The target is DOPA 4,5-dioxygenase from Burkholderiales.

Target sequence: MNATDTRTIADWHAHVYFDAVTRDAAWQLRQVIEARFASELQSGALRLGRFHERPVGPHPMWSFQLGFGAGLLTPMLAWLALNHGALDVFMHPNTGDALVDHRDSAVWIGRSHVLVLDRLIA

Starting minibinder sequence: SLSSFSEEDKQKNLEEAEREIEEIVKTEEGRVIKEVYLEQKGIKDGEYYSEEEVNDMADYLESQLMYGVFIDPDGNVRDSEGNLLRKNQ

Modelled complex:
Amino acid sequence: MNATDTRTIADWHAHVYFDAVTRDAAWQLRQVIEARFASELQSGALRLGRFHERPVGPHPMWSFQLGFGAGLLTPMLAWLALNHGALDVFMHPNTGDALVDHRDSAVWIGRSHVLVLDRLIA
Amino acid sequence: SLSSFSEEDKQKNLEEAEREIEEIVKTEEGRVIKEVYLEQKGIKDGEYYSEEEVNDMADYLESQLMYGVFIDPDGNVRDSEGNLLRKNQ
């Protein structure tokens, strides 16, 4: 068994999942994240994607994305673990292999969900 | 206190969608995906689109890029399922 070098990870994504029932809770969580990580958003160390009120790509639910490098992984994971509330979060590394990154390298906070992986190119 | 998703938030989201489309179409891959979107929807290529069209286009382009678009050996552009998006000209 050969371990994969973590330096192959270019960055990380975290996707906060929601639906029509939990939309307001997701929007409120997004605002709390913006306040807590304001300096990281300003510097570009944390990136905040659009608020999607429909499934996009492999995501089976509505979502918004957080993008960040290794330097924010620990604080982001810790903060989300304690503050995700009723919302589920899908985190994954980005290594250049989208299928492996989403299927095999998933980290879930809260409940996991079945992703739409049929169309991902390995 | 925290606010609900307002009309101002919708406008900011729309402006971000417009920015994303502008960035995506800087590549040939992105331009082709936009052309396919417009053709499939029966929308004339122009200088502006409705708010609904902008949001829908941005979501479509984002999804296609996440799944991947490729150029086959014959120069045709295909989606991740292998469907022909644009024939080599």
């Amino acid at each position: 068994m050969n371990a994969t070098d973590t330096r192959t990870i270019a960055d990380w994504h975290a996707h906060v999942y929601f639906d029509a029932v939990t939309r307001d809770a997701a929007w409120q969580l997004r605002q709390v994240i913006e306040a807590r990580f304001a300096s990281e958003l300003q510097s570009g160390a944390l990136r905040l994607g659009r608020f999607h009120e429909r499934p996009v790509g492999p995501h089976p639910m509505w979502s918004f994305q957080l993008g960040f490098g290794a330097g924010l992984l620990t604080p982001m994971l810790a903060w989300l673990a304690l503050n995700h509330g009723a919302l589920d979060v899908f985190m994954h590394p980005n290594t250049g292999d989208a299928l492996v990154d989403h299927r095999d390298s998933a980290v879930w906070i809260g409940r996991s969900h079945v992703l739409v992986l049929d169309r991902l190119i390995a | 206190s925290l606010s609900s998703f307002s009309e101002e938030d919708k406008q900011k989201n729309l402006e971000e969608a417009e920015r994303e489309i502008e960035e995506i179409v800087k590549t040939e891959e992105g331009r082709v995906i936009k052309e396919v979107y417009l053709e499939q929807k029966g929308i004339k290529d122009g200088e502006y689109y409705s708010e609904e069209e902008v949001n829908d286009m941005a979501d479509y382009l984002e999804s296609q890029l996440m799944y991947g678009v490729f150029i086959d050996p014959d120069g045709n552009v295909r989606d991740s399922e292998g469907n022909l998006l644009r024939k080599n000209q």

All structures and effects on binding described here are computational predictions, not measurements.

## Variant 1: F5K and E62Y

Together, F5K and E62Y are predicted to diminish binding relative to the starting design. Originally, the binder's loop residue F5 rests against target W27 and F51, while E62, on helix 3, forms a salt bridge with target R50 and a hydrogen bond with H52. The variant cannot be placed reliably on the target, so its new contacts are unknown. Losing either the aromatic ring or the negative charge could be responsible.

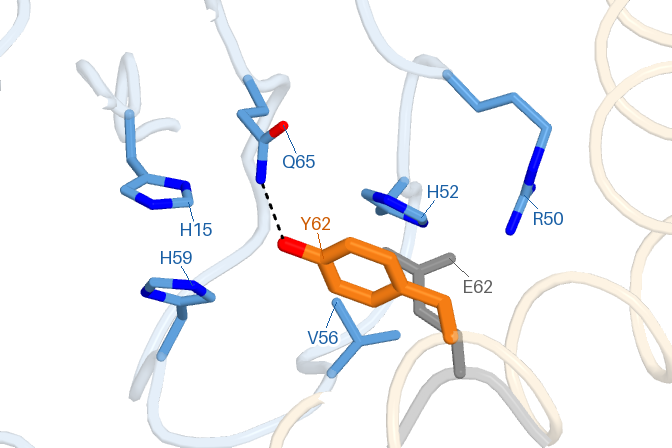
E62Y near target R50, H52 and V56, with the old side chain in gray, the new one in orange and target residues in blue. Here and below, any dashes link polar atoms that lie close in one sampled model; the text counts only contacts that most of the models share.

## Variant 2: N13I

N13I, on helix 1, is predicted to boost binding greatly. The asparagine's hydrogen bond to the backbone of target F51 gives way to isoleucine packing against target W27, whose broad ring plausibly suits a hydrophobic neighbor.

The binder also shifts: its L2 leaves target Q28 and V32, while its S1, S4 and F5 gain contacts with target E53 or R23. Some of the benefit may come from this repositioning. N13I is carried forward.

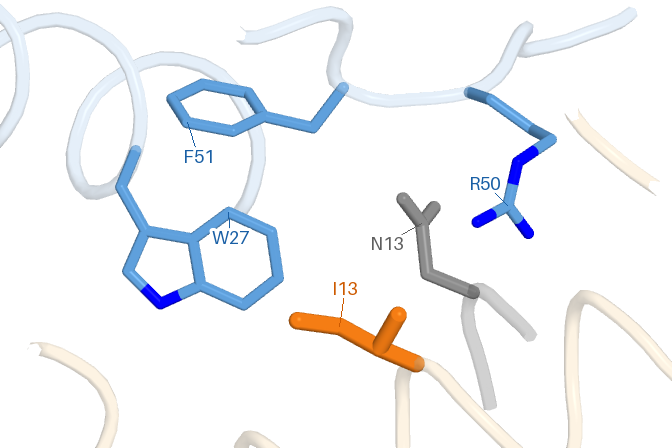
N13I beside target W27, R50 and F51.

## Variant 3: E20S and E81N

With E20S and E81N, the binder badly underperforms the best design so far in silico. On helix 1, E20 lies against target R50, whereas serine finds no lasting partner. Loop residue E81 trades a salt bridge with target R54 for glancing contacts with D118 and I121. That lost charge pair may matter, though the two mutations cannot be separated here.

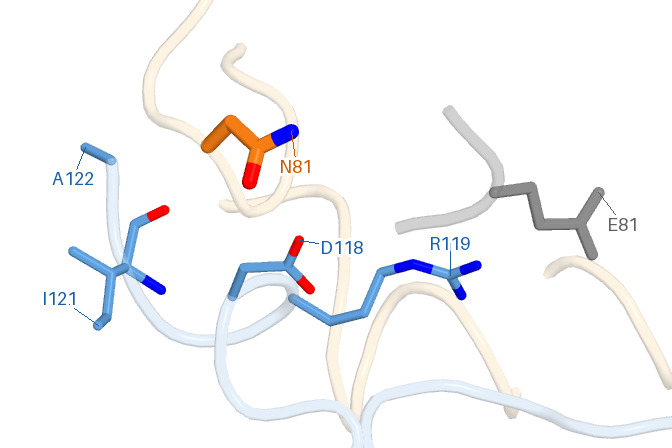
E81N near target D118, R119 and I121, with the old binder overlaid on the new pose.

## Variant 4: M66E

M66E, on helix 3, underperforms in silico. Methionine only grazes target Q65, while glutamate meets target P58 and hydrogen-bonds to H59. However, the binder moves, and its S1 and N55 lose backbone hydrogen bonds to target E53 and R50. The rearrangement may cost more than the local contacts return.

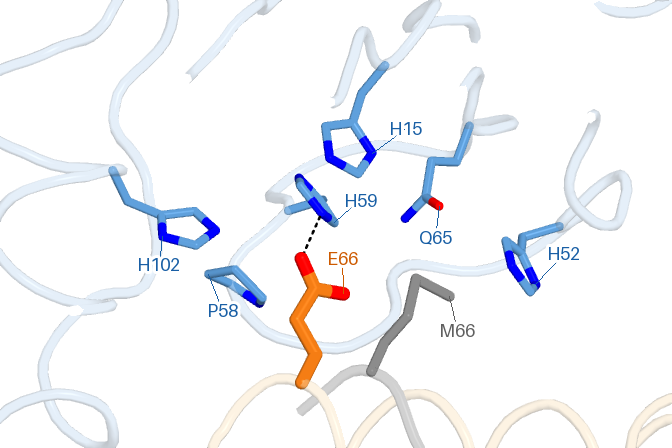
M66E among target P58, H59 and Q65.

## Variant 5: S4Y and D59E

Pairing S4Y with D59E is predicted to diminish binding sharply. Tyrosine replaces the loop serine's hydrogen bond to target R23 with simple packing. On helix 3, the longer E59 keeps the salt bridge to target R50 and also reaches H52 and R54. Contacts disappear elsewhere, including binder F70 against target R119, so a better-connected side chain need not mean a better interface.

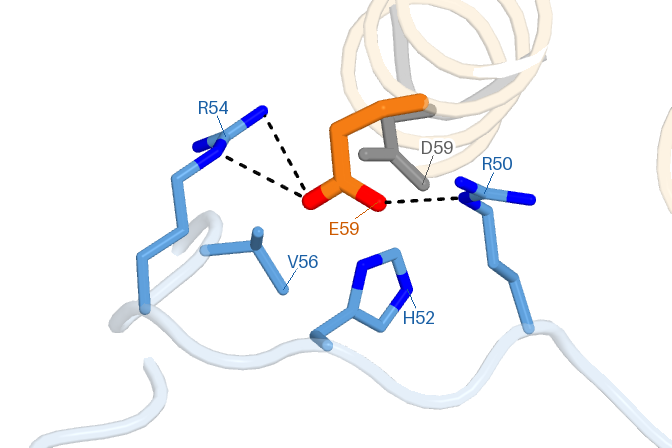
D59E with target R50, H52, R54 and V56.

## Variant 6: L14V and V69P

The variant carrying L14V and V69P outperforms the best design so far in silico. Position 14, on helix 1, has no stable target contact before or after, and loop position 69 merely loses a faint touch on target A122.

The effect seems indirect, perhaps through altered internal packing or a loop stiffened by proline. Elsewhere, binder E20 gains a salt bridge with target R50, and the backbones of binder S80 and target G57 form a hydrogen bond. Both mutations are carried forward, with their individual contributions unknown.

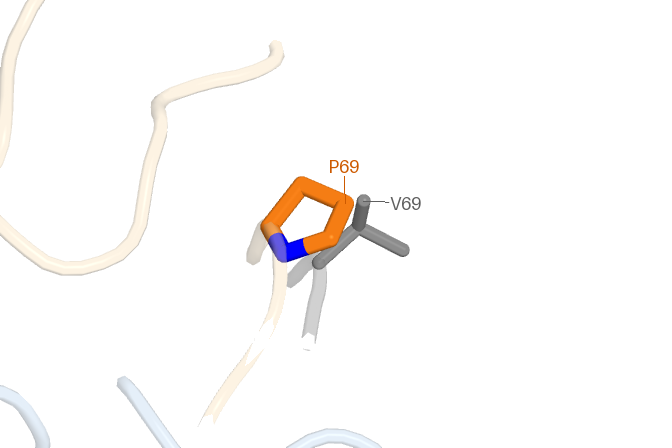
V69P, with no target residue close enough to be drawn.

## Variant 7: D56E and Y60F

Two helix 3 mutations, D56E and Y60F, are together predicted to diminish binding greatly. Lengthening the acid at position 56 removes its salt bridge with target R54. Position 60 only brushes that arginine, with or without its hydroxyl. The contacts alone do not explain so large a drop.

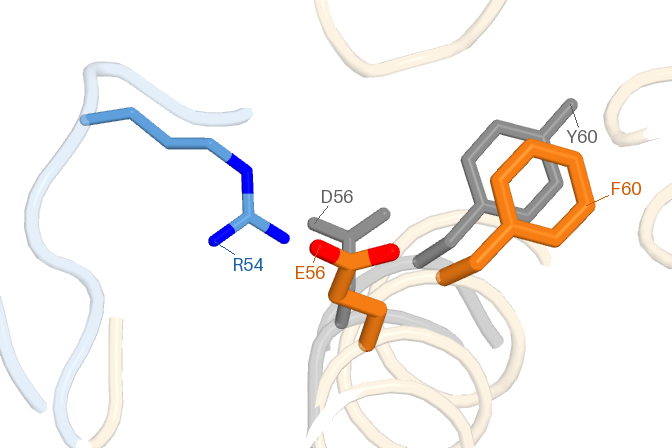
D56E and Y60F next to target R54.

## Variant 8: N55E and S63L

N55E with S63L, also on helix 3, underperforms in silico. Position 55 turns a hydrogen bond with target R50 into a salt bridge, and leucine at 63 touches target H52 as well as V56. Meanwhile, binder D59 loses its packing against target R50 and H52, suggesting that the larger side chains disturb an existing fit.

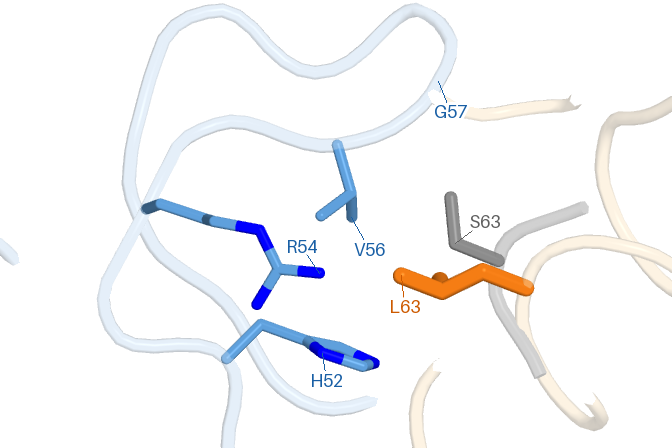
S63L near target H52, R54, V56 and G57.

## Variant 9: D56E

On its own, D56E leaves predicted binding essentially unchanged, and it is not kept. The salt bridge to target R54 again disappears, so it seems dispensable. The large loss in variant 7 therefore probably comes from Y60F or from the combination.

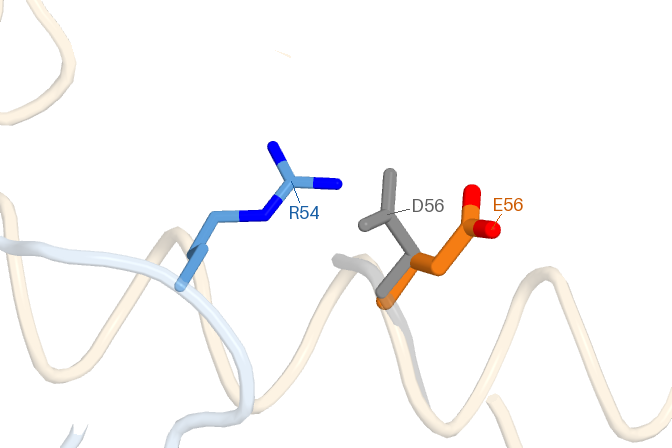
D56E beside target R54.

## Variant 10: E81P

The loop mutation E81P is predicted to diminish binding. Glutamate lies along target R54 and pairs with its charge, whereas proline only skims target R119. Neighboring binder residue S80 also loses its backbone hydrogen bond to target G57. Together with variant 3, this suggests that the acid at position 81 helps secure the loop.

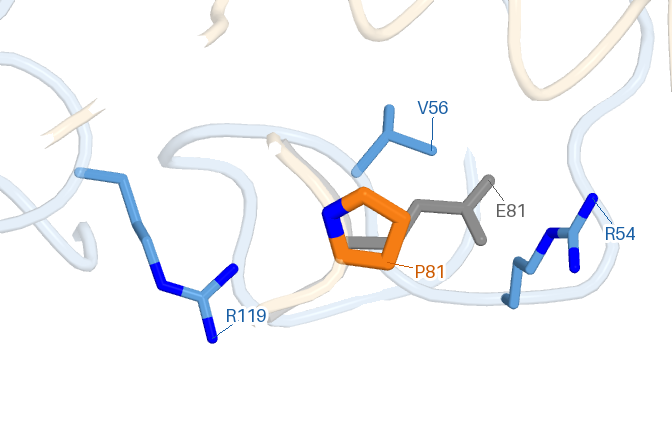
E81P with target R54, V56 and R119.

## Variant 11: E20Y

In silico, E20Y performs about as well as the best design so far, and it is not adopted. Tyrosine keeps just a slight contact with target R50, giving up glutamate's salt bridge. That bridge appears optional, perhaps because the binder's helix 3 also engages this arginine.

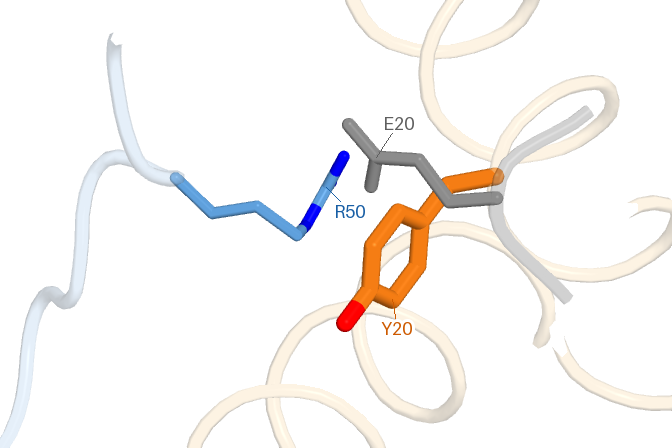
E20Y next to target R50.

## Variant 12: S4P

S4P underperforms by a wide margin in silico. Serine's hydrogen bond to target R23 is replaced by marginal contacts with D24, W27 and Q28, and binder S1 lets go of target E53. Proline has no hydroxyl and restricts the backbone. Since variant 5 loses the same R23 bond, a small polar residue may fit best here.

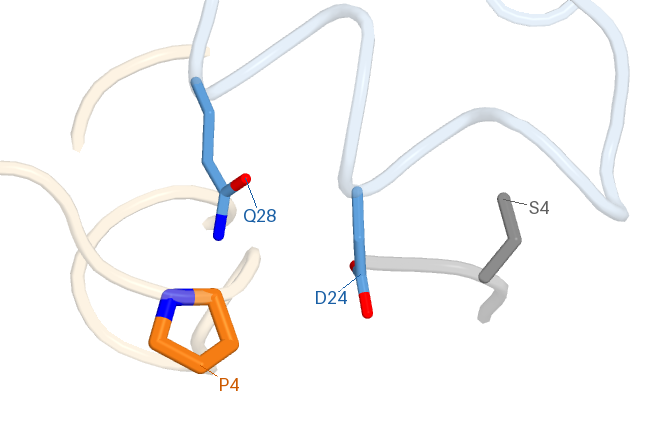
S4P near target D24 and Q28, with the old binder overlaid on the new pose.

## Variant 13: F5M

One position along, F5M is predicted to diminish binding severely. Phenylalanine nestles against target R23, W27 and F51, but methionine reaches only the first two, and several polar contacts elsewhere are lost. Hydrophobicity alone seems insufficient: a flat, rigid ring probably fills this aromatic patch better than a flexible chain.

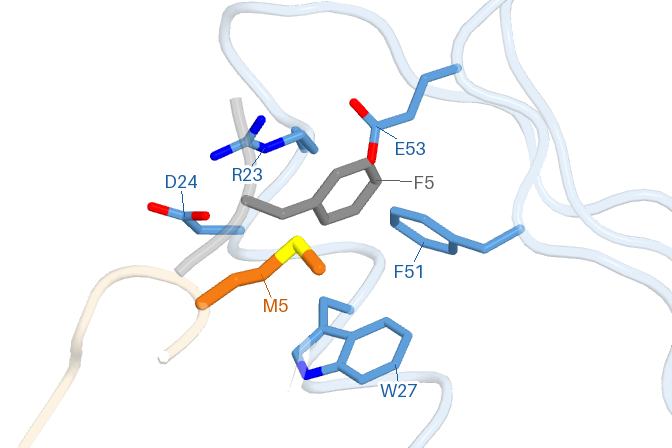
F5M among target R23, W27 and F51, with the old binder overlaid on the new pose.

## Variant 14: E62A

The E62A variant greatly underperforms in silico. Glutamate sits against target G49 and R50, hydrogen-bonding to the R50 backbone and to H52. Alanine retains only a trace of the R50 contact. Both reach and polar bonding appear to matter here, which is also consistent with variant 1.

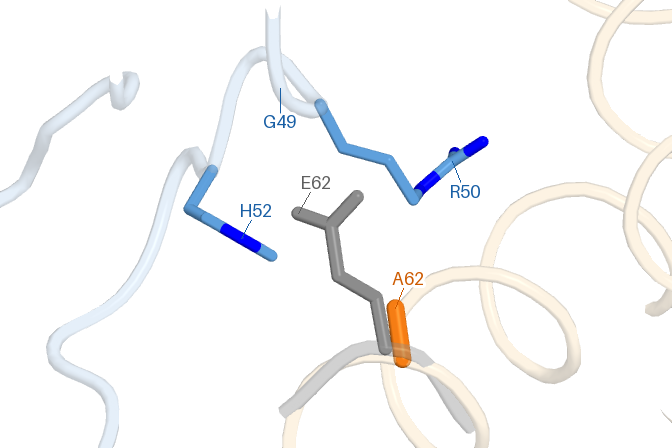
E62A beside target G49, R50 and H52.

## Variant 15: D9W

On helix 1, D9W is predicted to diminish binding steeply. Aspartate touches target W27 and hydrogen-bonds to it. Tryptophan spreads across target R23, W27 and F51 but loses that bond, while binder S4 and F5 both lose contact with R23. The bulky ring may be crowding out its own neighbors.

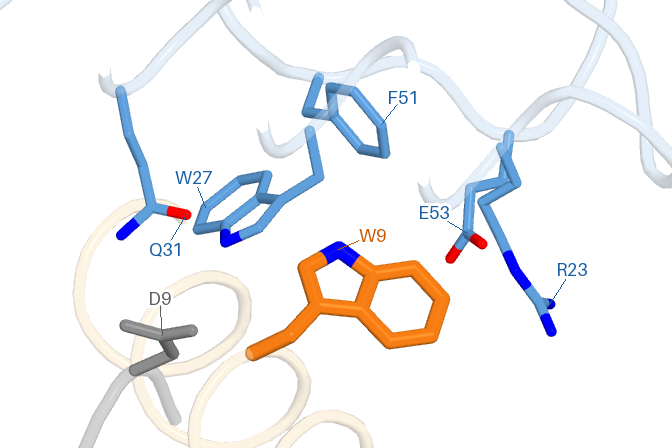
D9W among target R23, W27 and F51.

## Variant 16: M66E with L14V and V69P in place

Added to the best design so far, M66E makes no appreciable difference to predicted binding and is not kept. Methionine's packing against target Q65 becomes hydrogen bonds to target H13 and Q65, while binder Y67 loses contact with target V56. This looks like an even trade. The contrast with variant 4 suggests that a mutation's effect depends on the surrounding sequence and pose.

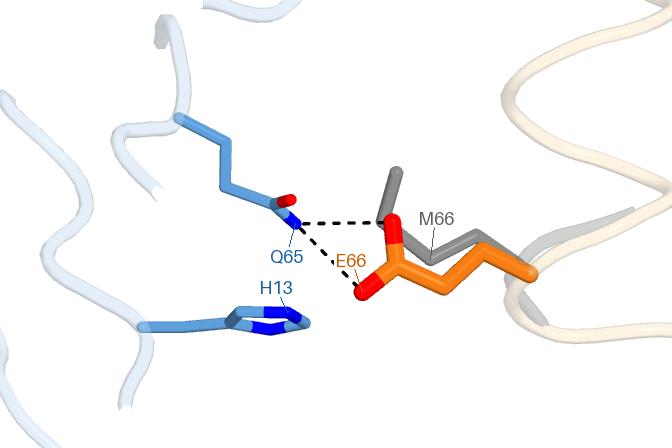
M66E with target H13 and Q65.

## What this target wants from a binder

The best design overall is variant 6, which carries N13I, L14V and V69P. It far outperforms the starting design in silico, and its interface is predicted with confidence.

Final sequence: SLSSFSEEDKQKIVEEAEREIEEIVKTEEGRVIKEVYLEQKGIKDGEYYSEEEVNDMADYLESQLMYGPFIDPDGNVRDSEGNLLRKNQ

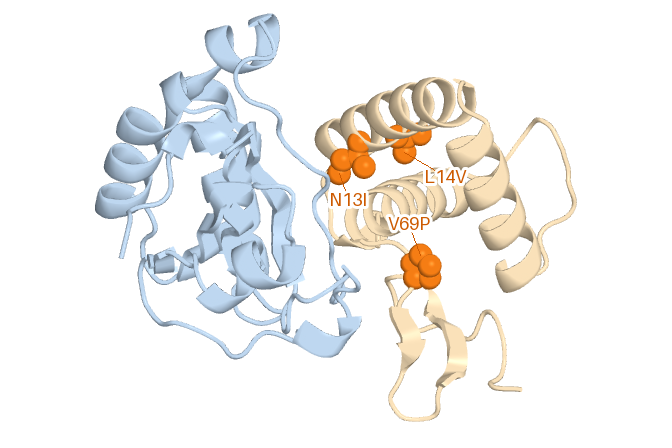
The final complex, with the target in pale blue, the binder in pale orange and side chains that differ from the start as orange spheres.

The predictions favor a binder that engages two regions. At the target's R23, W27 and F51 patch, they favor an aromatic F5 and a hydrophobic I13, supported by the small hydrogen-bonding residues S4 and D9. Along the target loop from G49 to H59, they favor glutamate at binder position 62 facing R50 and H52, and at position 81 facing R54. Binder N55, D59 and S63 also line this loop but are only mutated in pairs, and binder Y67 covers target V56 to H59 but is untested.

Binder positions 20, 56 and 66 each tolerate the single substitution tried in the final design, so not every salt bridge is essential. The predictions argue against proline at 4 or 81, removing the ring at 5, bulk at 9, trimming 62 and possibly Y60F. Larger side chains that add local contacts often cost others elsewhere, while mutations with little direct contact, like the L14V and V69P pair, can improve the modelled fit.